Designing a minibinder against CheD

The target is the probable chemoreceptor glutamine deamidase CheD from a Bacillota bacterium. The site is made mostly of loops, with some helical surface, and mixes hydrophobic and basic side chains.

Target sequence: MDNHQIGMAQLLVTKAPGVIRSTGLGSCIGIILYDPFAKVGGMAHAMLPKHRPGRGDNKSKYVDTAIDTMLEDMEALGANRLNIIAKLAGGAQMFPDSDRDSLMVIGSKNIAAAEEHLSSLGIAVVARDVGGHSGRTLELDCRDGTLYIKTVSNETKI

Starting binder, 65 residues: NEEEEETEEDRELDEIMREILREYKKLKRQGLKPPKSPKEAEMQRWIIQMYESMDEEDLERIENQ

This is the structural model for those sequences.
């Protein structure tokens, strides 16, 4: 079993029997793309909603460029874009009731950005575990596309 | 239309990064003050990770304001 770990502002695409894990998803968003026929999956740990010209070239850091990059990498591994589904996890509000308004909304902006970009590409988001106030650890099993999600108080799968 | 000038989204992004930098500087200035709860520990780790993921271009853009 090939175990992969990605951190903040990173992404990785692999095939079954690969597993991709990421920890520390607070207000960042975990974006999962999966082709259930090719058994190719990807995970991105994106920090910020949208890339603009004049910003750095780390494509994994921004929701829109992370999605685009994963799709290219998945197709290079044999995925068919028409079969790809998405799952979202993360986007927590880590800073409750503070005068740090920008930090209070970053999670919801990341969620909205992911939903909007995937919708524009015609990719269905089939499962979500977003928002809330707790950090998440994610693990994607490319053998069946199951996303395992762990918080301090809970474990679930989607 | 989106190519003509910096958008509200650009300004919001910069403000988010500026706020992260501000919070990071508070943590650094406080030194080894331990978090008061597991929740605060998560927030501190997230701020540190966000700051460490900024590249030089990000920092130069926001450190002058």
């Amino acid at each position: 079993m090939d175990n992969h770990q990605i951190g903040m502002a990173q992404l990785l695409v692999t095939k079954a029997p690969g597993v991709i894990r990421s920890t520390g998803l607070g207000s960042c968003i975990g974006i999962i793309l999966y082709d259930p026929f090719a058994k190719v999956g990807g995970m991105a740990h994106a920090m910020l909603p949208k890339h603009r010209p004049g910003r750095g070239d780390n494509k994994s850091k921004y929701v829109d460029t992370a999605i685009d990059t994963m799709l290219e990498d998945m197709e290079a591994l044999g995925a068919n874009r028409l079969n790809i589904i998405a799952k979202l996890a993360g986007g927590a509000q880590m800073f409750p009731d503070s005068d740090r308004d920008s930090l209070m909304v970053i999670g919801s902006k990341n969620i909205a950005a992911a939903e909007e970009h995937l919708s524009s590409l015609g990719i269905a988001v089939v499962a979500r575990d977003v928002g809330g106030h707790s950090g998440r650890t994610l693990e994607l099993d490319c053998r069946d596309g199951t996303l395992y999600i762990k918080t301090v108080s809970n474990e679930t799968k989607i | 239309n989106e190519e003509e000038e910096e958008t509200e989204e650009d300004r919001e992004l910069d403000e988010i990064m500026r706020e992260i930098l501000r919070e990071y500087k508070k943590l650094k200035r406080q030194g080894l003050k331990p978090p008061k709860s597991p929740k605060e520990a998560e927030m501190q780790r997230w701020i540190i990770q966000m700051y460490e993921s900024m590249d030089e271009e990000d920092l130069e853009r926001i450190e002058n304001q």

The binder's first helix lies along target Leu48, Arg52, Arg55 and Leu103, and its second meets target Met8, Ser27, Met94 and Phe95. All structures and binding outcomes here are computed, not measured. Each variant is compared with the parent sequence, the best design so far. Mutations come in pairs, so individual contributions can only be inferred.

E19L with E23Y is expected to hurt. Both replace first-helix acids near target Leu103, and Glu19 also lay against target Arg100. The variant has no reliable pose, leaving the cause unclear.

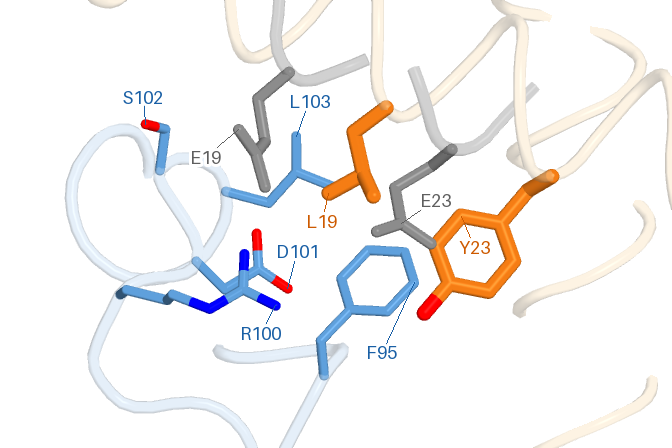
E19L and E23Y near target Arg100 and Leu103, with old side chains gray, new ones orange and target residues blue. Dashes in these pictures mark polar contacts in a single prediction; the text follows the consensus of the predictions, so the two can differ.

E9D and D14S together are also expected to hurt. In the parent, Glu9 forms a salt bridge with target Lys50, and Asp14 with target Arg55. Shortening one acid and removing the other may weaken these anchors, but no dependable complex emerges.

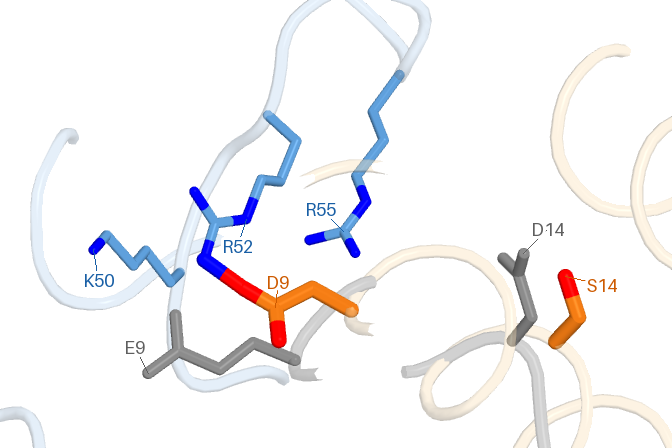
E9D and D14S near target Lys50, Arg52 and Arg55.

Pairing K39Y with W46L is expected to hurt. On the second helix, Lys39 only grazed target His133, while Trp46 covered target Gly26, Ser27, Phe95 and Ile106. Leucine offers less surface and no side-chain hydrogen bonding, though its placement is too uncertain to interpret.

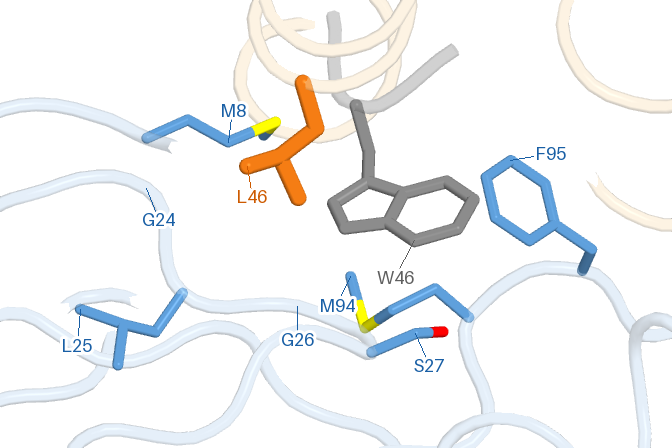
W46L beside target Gly26, Ser27 and Phe95.

E9T with E19D is expected to help greatly, and becomes the parent sequence. Thr9 gives up the salt bridge to target Lys50 and rests on target Arg52. Asp19 stays against target Leu103 and hydrogen bonds to target Ser102, which may suit its shorter reach. Binder Ile16 and Trp46 also gain contacts, suggesting a better overall seating.

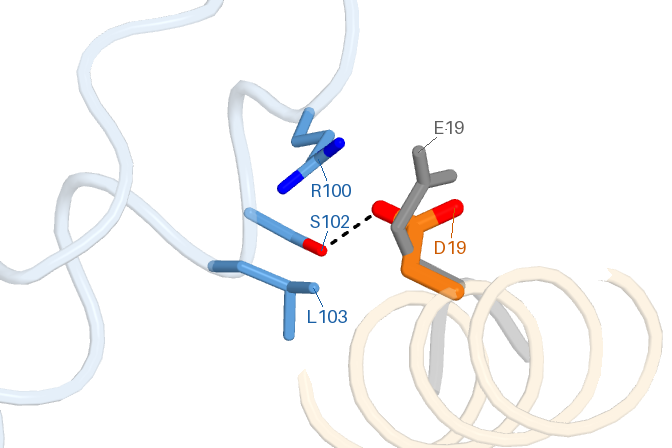
E19D among target Arg100, Ser102 and Leu103.

M17L plus D58N is expected to hurt badly. Position 17 makes only glancing contact either way. On the third helix, Asn58 trades a salt bridge with target Lys61 for hydrogen bonds to target Arg55 and Tyr62, perhaps a poor substitute for charge on this basic surface.

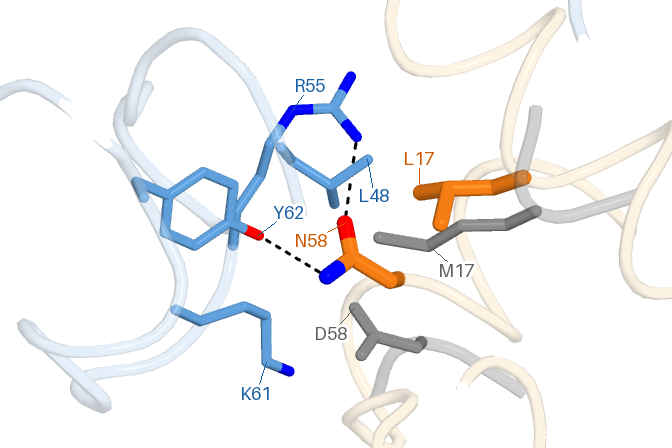
D58N and M17L near target Leu48, Arg55, Lys61 and Tyr62.

Although both keep their charge, D14E and E23D are expected to hurt severely. Asp14 paired with target Arg55, and Glu23 lay on target Leu103. Side-chain length may matter, but the variant cannot be placed reliably.

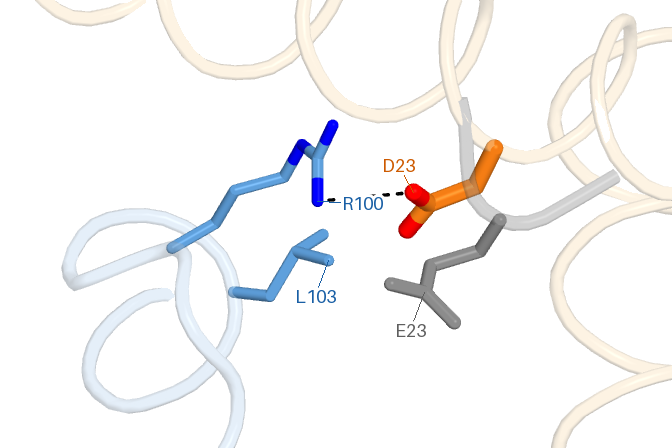
E23D near target Arg100 and Leu103.

E6V with I16V is expected to hurt considerably. Val6 still touches target Arg52 but cannot form the glutamate's salt bridge. The smaller Val16 keeps target Ile106 and touches target Ser102, but loses target Leu48. Both charge pairing and hydrophobic filling appear to suffer.

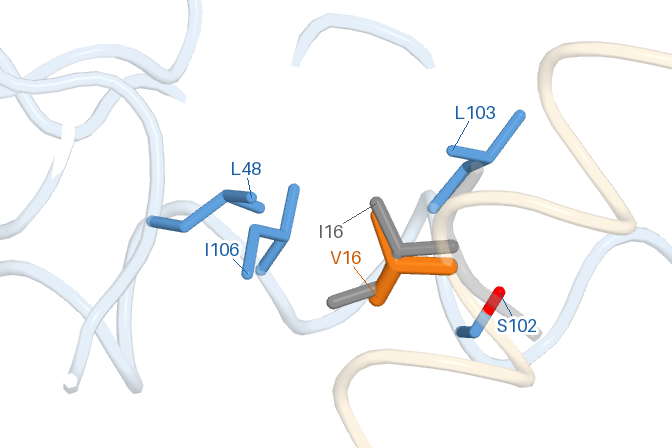
I16V among target Leu48, Ser102, Leu103 and Ile106.

The combination of E23L and K39Y is expected to hurt. Leu23 lies on target Leu103 as glutamate did, and Tyr39 gains packing on target Pro96 and a hydrogen bond to the target's Met94 backbone. Losses elsewhere, including binder Trp46's bond to the backbone of target Leu25, may outweigh this.

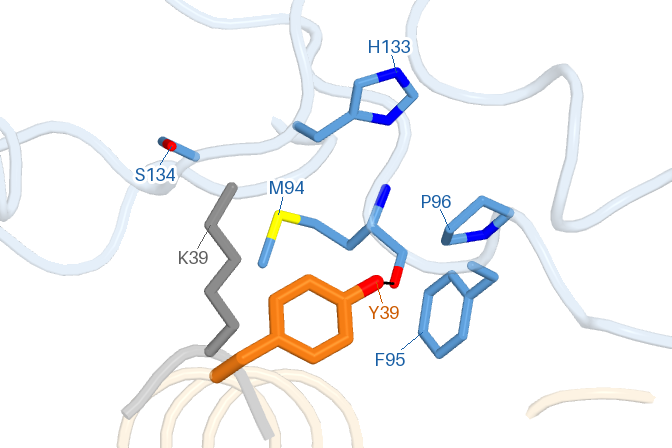
K39Y near target Met94, Pro96 and His133.

E42N with D55E is likewise expected to hurt. Asn42 rests on target Met94 without the glutamate's hydrogen bond to the target's Gly135 backbone. Glu55, in a binder loop, only brushes the target around Gly56 and Lys61, offering little apparent compensation.

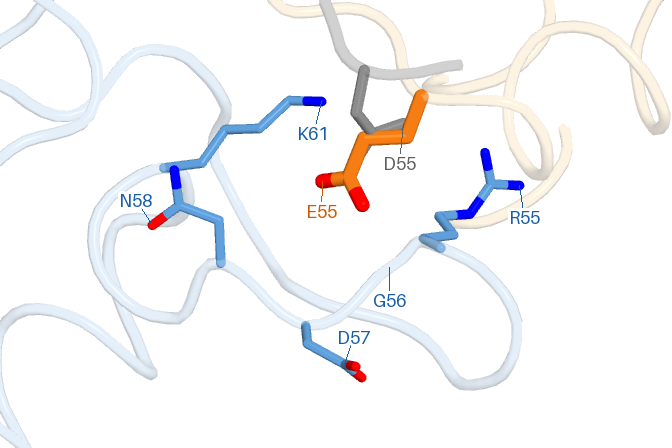
D55E beside target Arg55, Gly56, Asp57 and Lys61.

M43Q with W46E is expected to help, and both are carried forward. Gln43 keeps methionine's packing on target Phe95 and adds a hydrogen bond to the target's Met94 backbone. Glu46 gives up tryptophan's broader contact and its bond to target Leu25, but hydrogen bonds to both the backbone and side chain of target Ser27. These loops seem to reward well-placed polar groups.

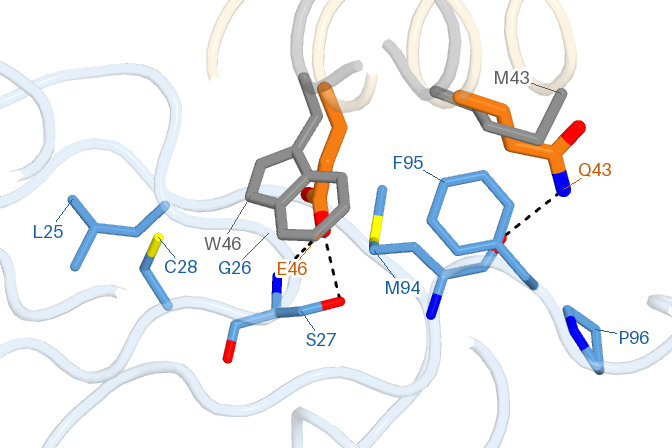
W46E and M43Q against target Ser27, Met94 and Phe95.

E6L and L13R are expected to hurt a great deal. Leu6 loses hold of target Arg52. Arg13 hydrogen bonds to the target's Lys50 backbone, but puts positive charge beside that same Arg52, where leucine simply packed. Binder Asp10 also loses its salt bridge to target Arg55, so the basic loop seems less well matched.

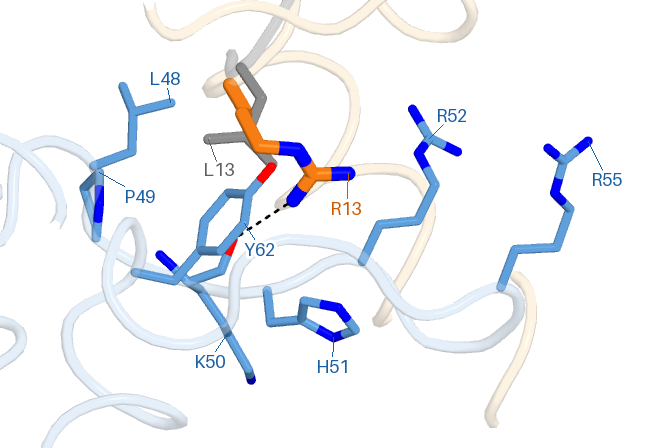
L13R near target Leu48, Lys50, Arg52 and Arg55.

E6K with R61Q is also expected to hurt badly. Gln61 stays against target Arg55 and removes a like-charge pairing, but Lys6 reverses a charge and leaves target Arg52. Binder Asp10 and Asp14 form new bonds to that arginine while Asp10 releases target Arg55, a rearrangement that may be costly.

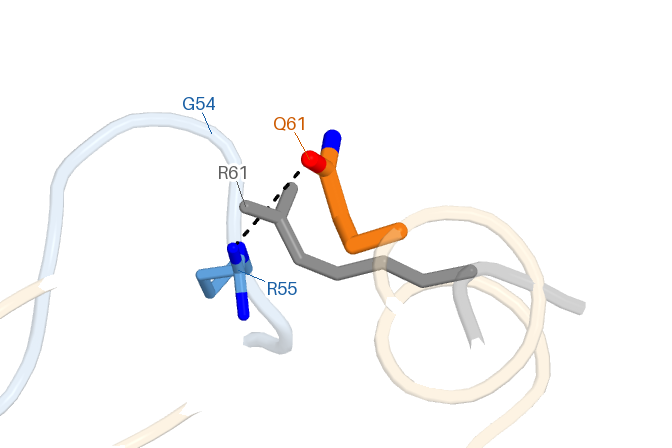
R61Q beside target Gly54 and Arg55.

Combining I47V with R61A is expected to hurt severely. Val47 still meets target Phe95, with a smaller side chain, and Ala61 hardly reaches target Arg55. Binder Glu6 loses its salt bridge despite being unchanged. Any relief of repulsion at position 61 is apparently outweighed.

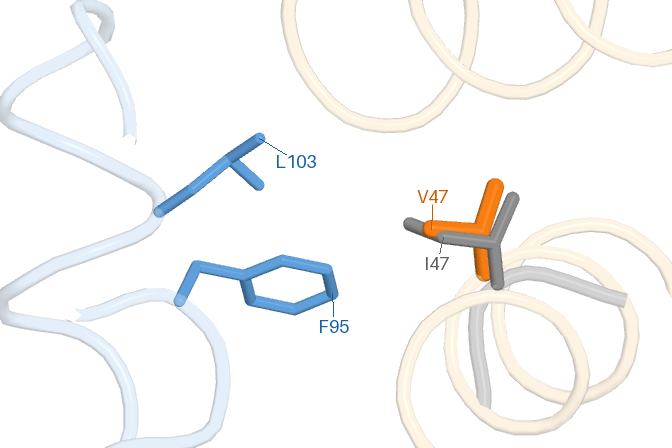
I47V near target Phe95 and Leu103.

E12W with E15R is expected to help, giving a new parent sequence. Trp12 exchanges a salt bridge with target Lys109 for broad packing on target Pro49, Ser102, Val105, Ile106 and Lys109. Arg15 settles on target Ser102, which glutamate only skimmed. Covering this largely nonpolar patch with an aromatic ring plausibly explains the gain.

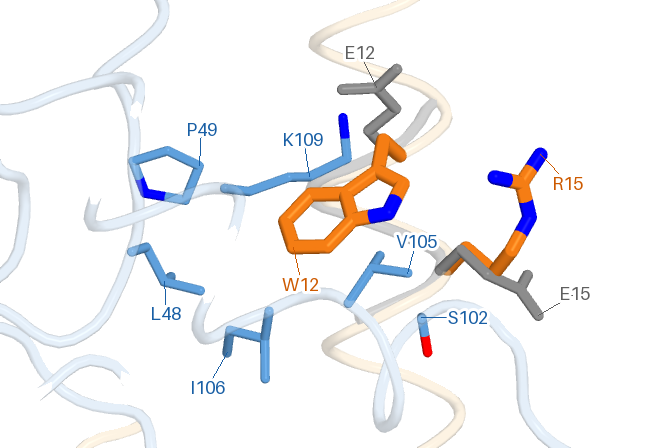
E12W and E15R against target Pro49, Ser102, Val105, Ile106 and Lys109.

L13F plus M50L is expected to hurt greatly. Phe13 extends leucine's contacts to target Pro49 and Lys50, while Leu50 retains methionine's partners, target Met8 and Met47. However, binder Trp12 and Arg15 lose target Ser102, and binder Ile16 loses target Leu48, suggesting that the ring displaces its neighbours.

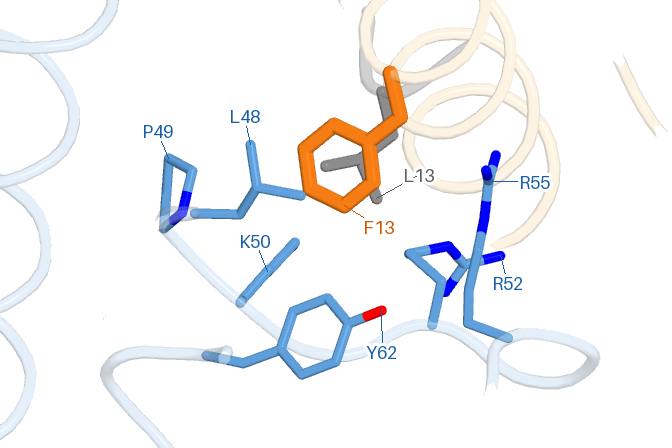
L13F among target Leu48, Pro49, Lys50, Arg52 and Arg55.

E6N with M50W is expected to hurt. Asn6 replaces the salt bridge to target Arg52 with a hydrogen bond. Trp50 reaches beyond target Met8 and Met47 to Leu48 and Ile106, but binder Ile16 loses those last two, so the ring may merely take over existing packing.

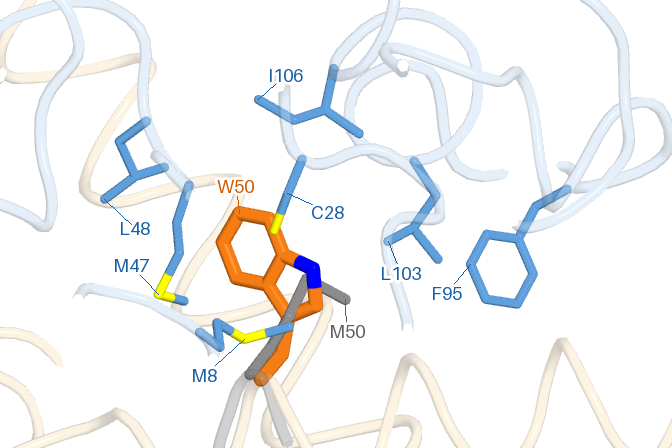
M50W near target Met8, Met47, Leu48 and Ile106.

D14Q and E46Q together are expected to hurt badly. Gln14 hydrogen bonds to target Arg55 in place of a salt bridge. Gln46 bonds to the backbone of target Gly24 and Gly26 but leaves target Ser27, Met94 and Phe95. Neutral amides seem unable to stand in for at least one of these acids.

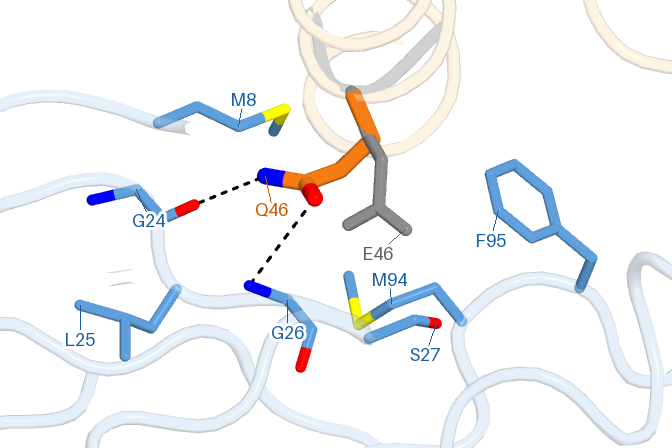
E46Q near target Gly24, Gly26, Ser27 and Phe95.

The best design carries E9T, E12W, E15R, E19D, M43Q and W46E. It has a confidently modelled interface and is predicted to bind far better than the start.

Final sequence: NEEEEETETDRWLDRIMRDILREYKKLKRQGLKPPKSPKEAEQQREIIQMYESMDEEDLERIENQ

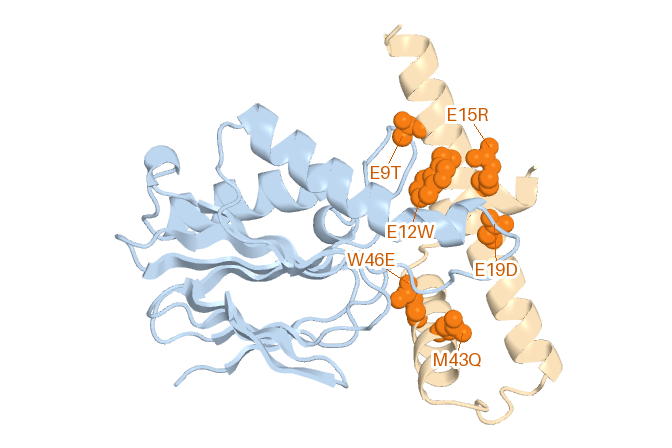
The final complex, with the target pale blue, the binder pale orange and side chains that differ from the start as orange spheres.

The predictions favor acids facing the target's basic residues: binder Glu6, Asp10 and Asp14 at target Arg52 and Arg55, Asp55 and Asp58 at target Lys61, and Asp19 at target Arg100 and Ser102. They favor a hydrophobic centre, with binder Trp12 by target Pro49 and Val105, Leu13 and Ile16 on target Leu48, Ile47 on target Phe95, and Met50 on target Met8 and Met47. The second helix also does best with hydrogen-bonding side chains, Gln43 to the target's Met94 backbone and Glu46 to target Ser27.

With the caution that no mutation is tested alone, the predictions argue against neutralizing those acids, placing positive charge beside target Arg52, shrinking binder positions 16 or 47, and adding aromatic bulk at binder positions 13 or 50. A new contact appears to be worth little when it displaces the ones around it.